# Fitting a minibinder to a MarR family regulator

A binder on a mixed surface has two chemical jobs: covering greasy side chains, and supplying partners for the polar groups it shuts away from water. The site here, on a DNA-binding MarR family transcriptional regulator from Ornithinimicrobium, posed both, with leucines, valines and prolines lying among charged residues and exposed loop backbone.

Target sequence: MSGTGEAGRRAELTACVVGAEEELHRLVVHWLDPVPMPADLTLRQVQVLALVRATPDLTAQDLAGVLDVTTPTVSGILERIVSRGWLERRPDPDDRRRQLLRVTQEGEDVLAALEDPPRRARARLLDGLELDELEDLGRLVGRMLEVARRIGGDAG

Starting minibinder, 74 residues: GFLERLFKDAEEALKVAEELERNGRVDLTPEQREFVAKSLEWVAAFGGTDGMSKIPDTPDNRELFRRLARQLRQ

Modelled complex:
């Protein structure tokens, strides 16, 4: 009965799924060489672009908190990204004390250049599945998204 | 997404780099060594790691990360 009760089996399957997903991530990273991104792009600049894209209306203070750096440090990063044309600042028409950050089309293109190779690598992995297996995976991932929304209470 | 995982991997790789510089060695499997080496190559290529590590982001330290990646693979 050790490891074969429902709780024990759930723990084993969870470990297997989590471990397999981590290994798949490592394999995808191994297949990719570091991309020569637009020459002067830094890791922090990419991180800021991705965060602003994912979360509209972030402030410099919010970013500093997420990145665990000082607000002056973030402000310097933002200044450089805006000067390169990847982000823009716009006053909030509904609250003049706020500045809204928006990723420009040029910023989107930079992020896509980083995201497309791993996206293609993952797509090739999925091409190795039978169609019914891909349907099953899609259904299960969809179910996980539903669970995540319920846990977070803000998935909508 | 990939970028979030890349940043997490960079943070972990920088901790390994700090340990290598401090202790001269790390206790990692060959697979872990290869993955950390790859992550350090990404870190060196991009830079901009201030606030992620006690090792400052300088051109000399980006070259250090490349050297450490080679060391991990030997």
């Amino acid at each position: 009965m050790s490891g074969t009760g429902e709780a024990g089996r759930r723990a084993e399957l969870t470990a297997c799924v989590v471990g397999a997903e981590e290994e798949l991530h490592r394999l995808v990273v191994h297949w990719l060489d570091p991309v020569p991104m637009p020459a002067d792009l830094t890791l922090r600049q990419v991180q800021v672009l991705a965060l602003v894209r994912a979360t509209p209306d972030l402030t410099a203070q919010d970013l500093a908190g997420v990145l665990d750096v000082t607000t002056p440090t973030v402000s310097g990063i933002l200044e450089r990204i805006v000067s390169r044309g990847w982000l823009e600042r716009r006053p909030d028409p509904d609250d003049r004390r706020r500045q809204l950050l928006r990723v420009t089309q040029e910023g989107e293109d930079v992020l896509a250049a980083l995201e497309d190779p791993p996206r293609r690598a993952r797509a090739r992995l999925l091409d190795g599945l039978e169609l019914d297996e891909l349907e099953d995976l899609g259904r299960l991932v969809g179910r996980m998204l539903e669970v995540a929304r319920r846990i977070g209470g803000d998935a909508g | 997404g990939f970028l979030e995982r890349l940043f997490k991997d960079a943070e972990e790789a920088l901790k390994v780099a700090e340990e290598l510089e401090r202790n001269g060695r790390v206790d990692l499997t060959p697979e872990q060594r290869e993955f950390v080496a790859k992550s350090l190559e990404w870190v060196a290529a991009f830079g901009g790691t201030d606030g992620m590590s006690k090792i400052p982001d300088t051109p000399d330290n980006r070259e250090l990360f490349r050297r450490l990646a080679r060391q991990l693979r030997q």

Every structure and effect on binding below came from a prediction model, so treat them as reasonable guesses, not measurements. A script chose the swaps, always in the binder, and each design was built on and compared with the best so far, called the reference.

## 1. Phe35Leu and Ala45Ile

In the binder's second helix, Phe35 lay against the target's Arg26 and Val29, while Ala45 touched target Pro34. Predicted binding was weaker with these swaps. Ile45 still met Pro34, but Leu35 found no lasting partner, and binder Met52 lost target Leu43. Leucine may have lacked the ring's reach, though either swap could have been responsible.

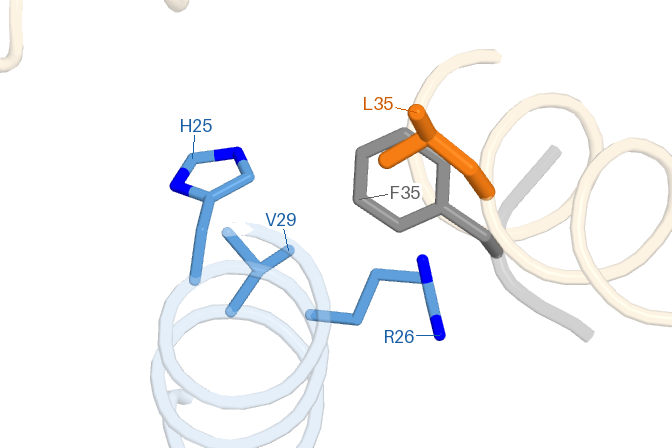
Phe35Leu near target His25, Arg26 and Val29, with the old side chain gray, the new one orange and target residues blue. Throughout, dashed lines are the polar contacts of just the one model drawn; some don't hold up in repeat predictions, and the text doesn't count them.

## 2. Asp9Thr and Glu34Asn

Both acids hydrogen-bonded to target histidines: Asp9, in the first helix, to His25, and Glu34, in the second, to His30. Computed binding went down. The model could not place this binder reliably, so losing the histidines' partners is only a possible explanation.

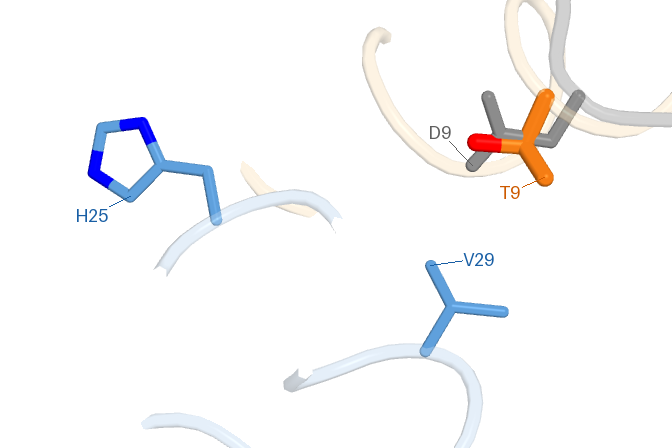
Asp9Thr beside target His25 and Val29.

## 3. Phe35Val and Glu41Leu

The Phe35 ring covered target Arg26 and Val29, whereas Glu41, further along the helix, only grazed target Pro34. This design was a poorer predicted binder. Val35 touched target His30 instead, and Leu41 remained marginal. Binder Arg5 lost its salt bridge to target Glu21, and Asp9 its bond to His25. Shrinking position 35 may have unsettled the neighboring helix.

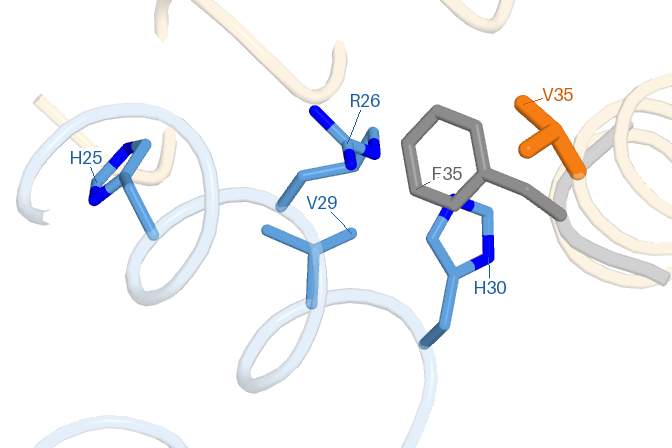
Phe35Val with target His25, Arg26, Val29 and His30.

## 4. Phe2Leu

Near the start of the first helix, Phe2 rested on the target's Leu32 and Pro118. The swap was inferior by the score and left the binding pose uncertain. Since leucine is also hydrophobic, this spot probably needed the size or flat face of a ring.

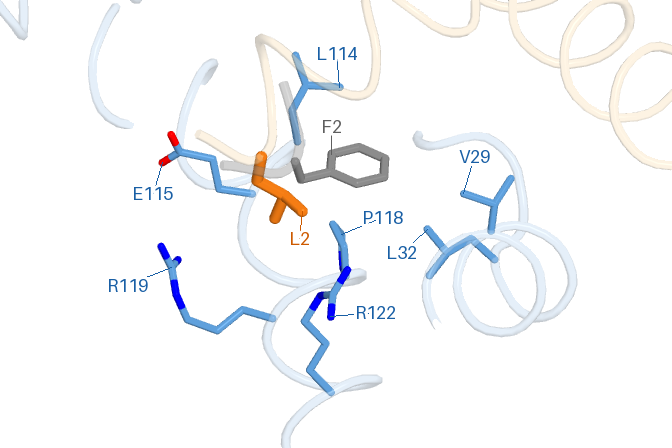
Phe2Leu among target Leu32, Leu114, Pro118 and Arg122.

## 5. Glu34Val

Glu34 both leaned on and hydrogen-bonded to target His30. Predicted binding was essentially unchanged, and the starting design remained the reference. Val34 made no consistent contact, suggesting that the bond had been worth little and making Asp9Thr the likelier suspect in design 2.

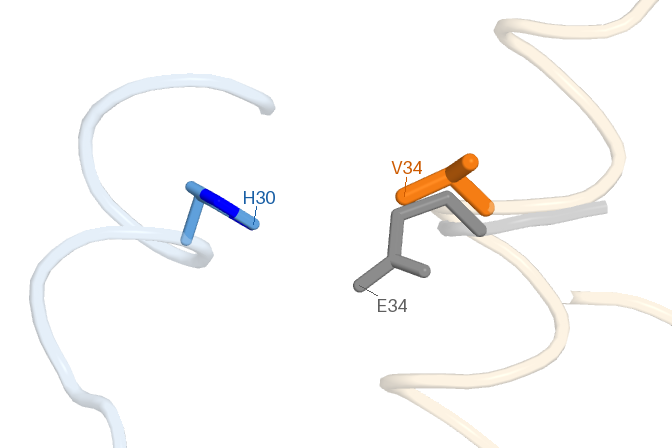
Glu34Val next to target His30.

## 6. Gly48Met and Met52Ala

In the loop after the second helix, Gly48 formed a backbone hydrogen bond with target Arg44, and Met52 touched target Leu43. Computed binding fell, and no dependable pose emerged. Methionine may have restricted a turn that needed glycine's flexibility, or alanine may have left Leu43 uncovered.

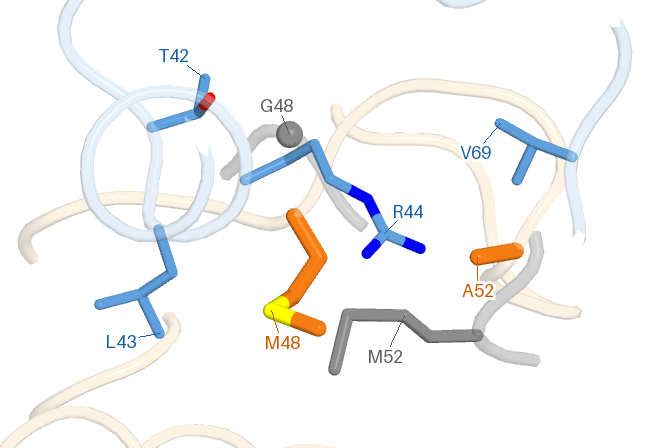
Gly48Met and Met52Ala near target Thr42, Leu43 and Arg44.

## 7. Phe2Lys and Glu34Leu

Phe2 sat against target Leu32 and Pro118, and Glu34 against target His30. The result was a far poorer predicted binder, with no trustworthy pose. Position 34 had tolerated valine, so suspicion fell on Lys2, which would bring a positive charge to a greasy patch near target Arg122.

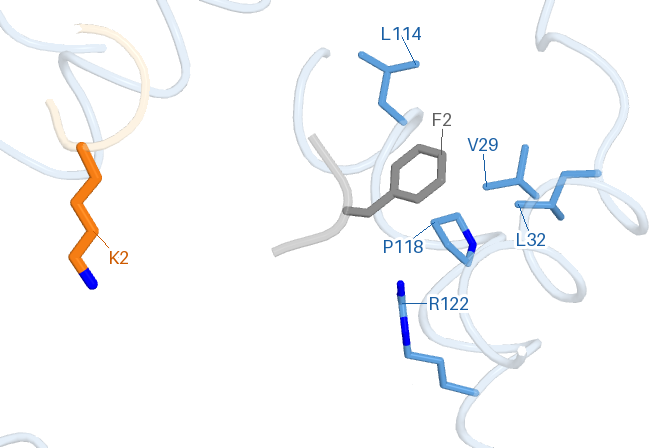
Phe2Lys, with the variant laid onto the earlier design's pose, near target Leu32, Pro118 and Arg122.

## 8. Phe7Asn and Ala45Ser

Phe7, in the first helix, contacted the target's Leu43, Val46 and Gln47, and Ala45 met target Pro34. Computed binding went up sharply, and this became the reference.

Asn7 kept only Gln47, while Ser45 brushed target Pro34, Val35 and Met37. Binder Leu3 gained target Ala50 and Leu111, and binder Ala10 reached Leu43, although Gly48 lost its bond to Arg44. The first helix may have settled differently, or serine may have suited the target loop's polar backbone; the contacts did not single out either swap.

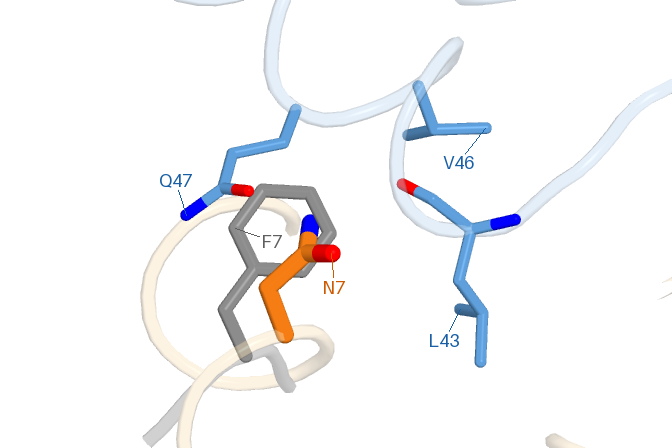
Phe7Asn facing target Leu43, Val46 and Gln47.

## 9. Phe2Trp and Thr58Asp

Phe2 now lay on target Leu114 and Pro118, while Thr58, in a loop, had no regular partner. By the score this design was about level with the reference, which stayed. Trp2 spread across target His25, Val28, Pro118 and Arg122, and Asp58 touched nothing steadily. Losses elsewhere, including binder Lys38's bond to the backbone of target Leu32, may have offset the larger ring.

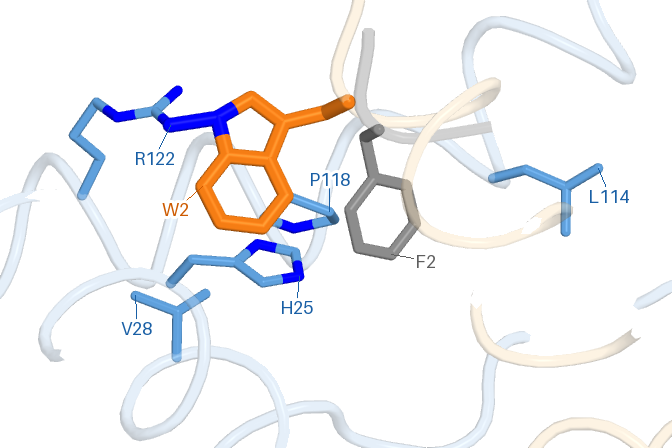
Phe2Trp with target His25, Val28, Leu114, Pro118 and Arg122.

## 10. Asn7Phe and Gly47Ala

Asn7 touched target Gln47, and Gly47, in the binder's loop, bonded backbone to backbone with target Leu41. Predicted binding was stronger, so both swaps were carried forward.

Phe7 recovered target Leu43 and Val46. Ala47 kept the backbone bond and added contact with target Asp40, and binder Trp42 reached target Leu114. Better nonpolar coverage plausibly helped. With phenylalanine back, Ser45 looked the likelier source of the gain in design 8, though it was never tested alone.

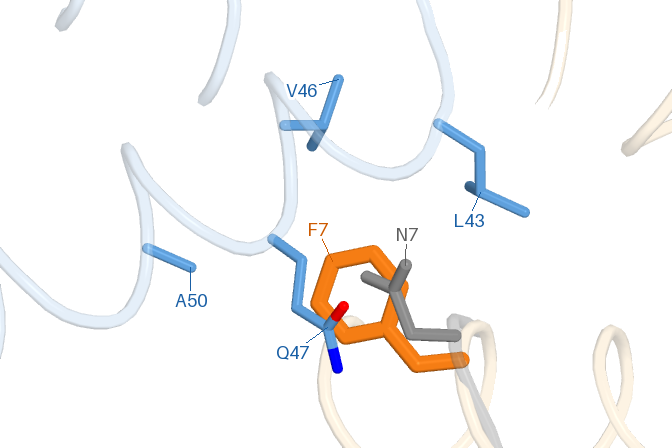
Asn7Phe beside target Leu43, Val46, Gln47 and Ala50.

## 11. Phe2Trp and Ser39His

In the new reference, Phe2 touched target His25 and Pro118, and Ser39, in the second helix, had no stable contact. Computed binding hardly moved, and neither swap was kept. Trp2 added target Val28, Val29 and Leu32 and a hydrogen bond to the Leu114 backbone, while His39 met Val29. Tryptophan seemed to fit, but extra contacts brought no evident benefit.

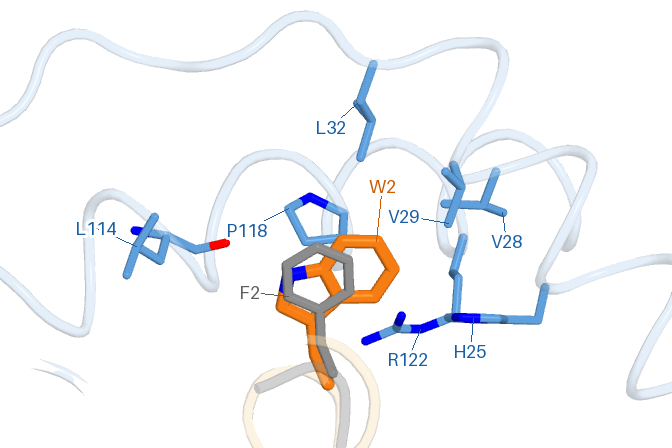
Phe2Trp among target His25, Val28, Val29, Leu32, Leu114 and Pro118.

## 12. Ser39His and Thr58Asp

Neither Ser39 nor Thr58 engaged the target consistently. Replacing both gave a poorer predicted binder. His39 again reached target Val29 and Asp58 stayed unpartnered, but binder Leu3 lost target Leu114, Trp42 lost Pro34, and Lys38 lost a salt bridge to Asp33. Each swap had been tolerated alongside Trp2, which may have masked small costs.

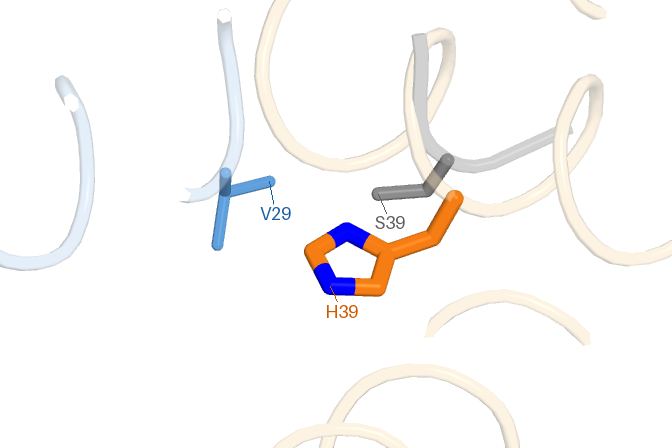
Ser39His next to target Val29.

## 13. Leu6Phe

Leu6, in the first helix, had no lasting contact with the target. This single swap was superior by the score and became the reference. Phe6 reached target Leu43, joining binder Phe7 and Phe46 around it, and Ser45 gained a hydrogen bond to the backbone of target Val35. The larger side chain probably closed a gap that leucine could not span.

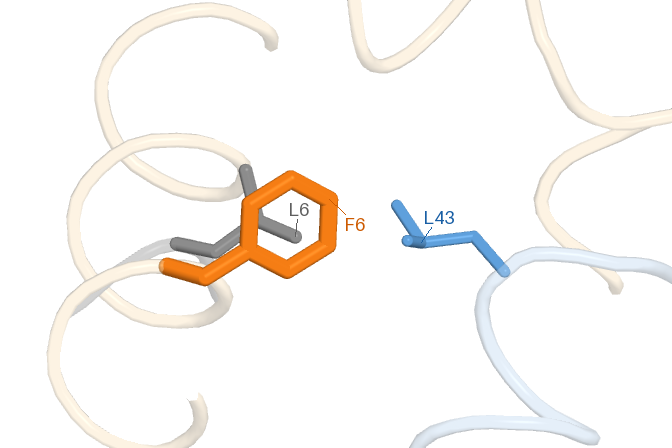
Leu6Phe beside target Leu43.

## 14. Arg5Leu and Asp9Thr

Arg5 formed a salt bridge with target Glu21 and lay along target His25, to which Asp9 hydrogen-bonded. Predicted binding weakened. Leu5 still touched His25 but could not pair with Glu21, and Thr9 made no steady contact. Nonpolar contact apparently could not replace the two polar links.

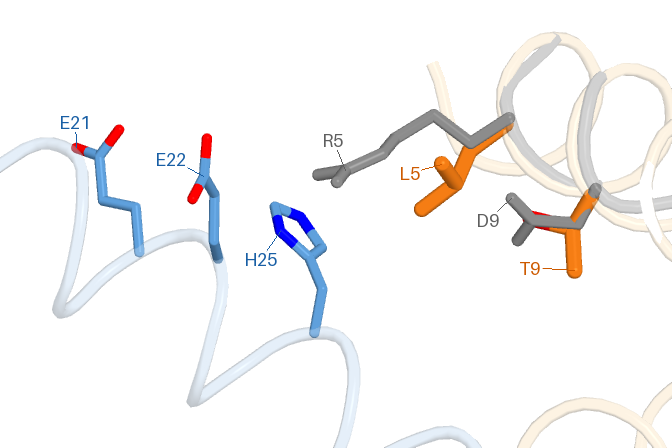
Arg5Leu and Asp9Thr opposite target Glu21, Glu22 and His25.

## 15. Glu31Arg and Phe46Asp

Glu31, in the second helix, had no regular partner, while the loop residue Phe46 nestled among the target's Met37, Leu41, Thr42, Leu43, Val46 and Leu114. Computed binding dropped steeply, and the model found no convincing pose. Asp46 was the likely cause, since a small, charged side chain is a poor filling for a mostly hydrophobic pocket.

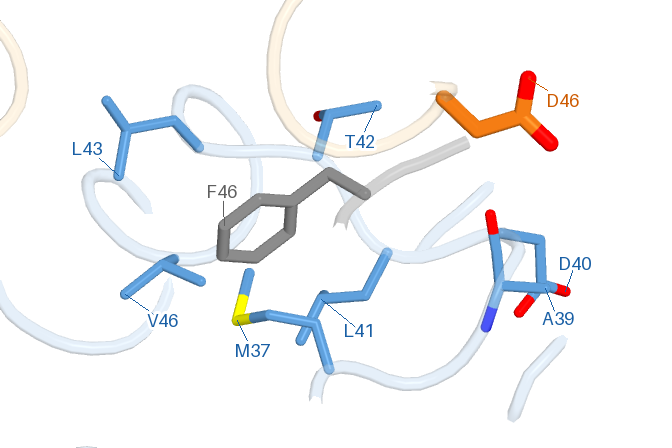
Phe46Asp amid target Met37, Leu41, Thr42, Leu43 and Val46.

## 16. Arg5Asp and Glu41Met

Arg5 paired with target Glu21 and touched His25; Glu41 just skimmed target Pro34. The design was far inferior by the score. The binder shifted, neither new residue held a contact, and Ser45 lost its bond to target Val35. Reversing the charge probably turned attraction to Glu21 into repulsion, although Met41 may have contributed.

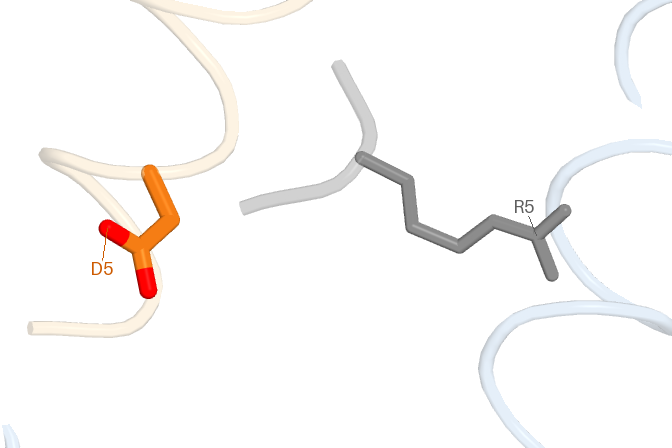
Arg5Asp, with the old binder laid onto the new pose and no target residue close enough to draw.

## 17. Asp9Ser and Thr49Asp

Asp9 bonded to target His25, and Thr49, in the loop, lightly touched target Leu43 and Arg44. Predicted binding was weaker. Ser9 lost the histidine, and Asp49 sat against Leu43 without forming a salt bridge to Arg44. Either the missing bond or an acid beside leucine could explain the result.

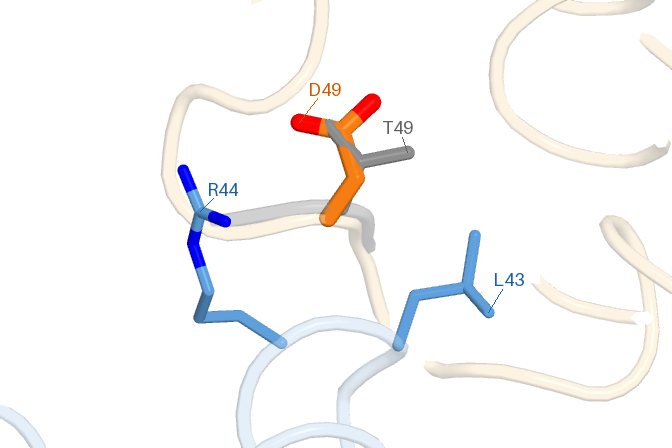
Thr49Asp near target Leu43 and Arg44.

## What this target wants

Design 13 was the best overall, a far better predicted binder than the start, with a confidently modelled interface. It carried Leu6Phe, Ala45Ser and Gly47Ala.

Final sequence: GFLERFFKDAEEALKVAEELERNGRVDLTPEQREFVAKSLEWVASFAGTDGMSKIPDTPDNRELFRRLARQLRQ

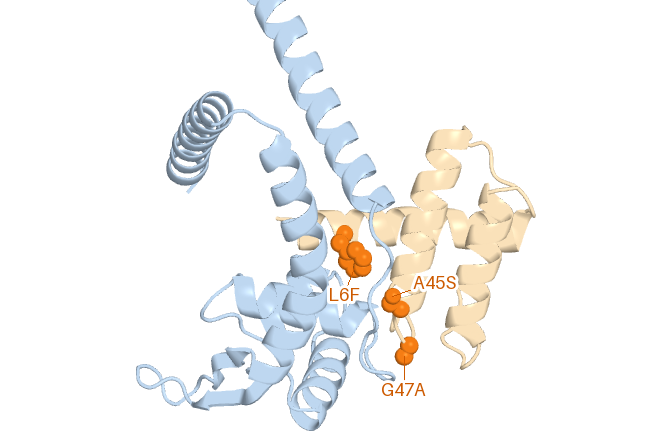
The final complex, with the target pale blue, the binder pale orange and side chains that differ from the start as orange spheres.

The predictions favor a largely aromatic core: binder Phe6, Phe7 and Phe46 around target Leu43, with Leu3, Trp42 and Phe46 against target Leu114. Position 2 appears to need a ring, phenylalanine or tryptophan, over target Pro118, and Phe35 suits target Arg26 and Val29.

Along the target's loop, they favor small residues and backbone hydrogen bonds: Ser45 to target Val35, Ala47 to Leu41 and Gly48 to Leu43. At the polar edge, they favor Arg5 opposite target Glu21 and Asp9 opposite His25, while Glu34 appears dispensable.

They disfavor smaller aliphatic side chains at 2 or 35, charge at 2 or 46, an acid at 5, and the loss of Asp9. Most of these warnings rest on paired swaps, so the clearest lessons are to keep a ring at position 2 and to put one at position 6.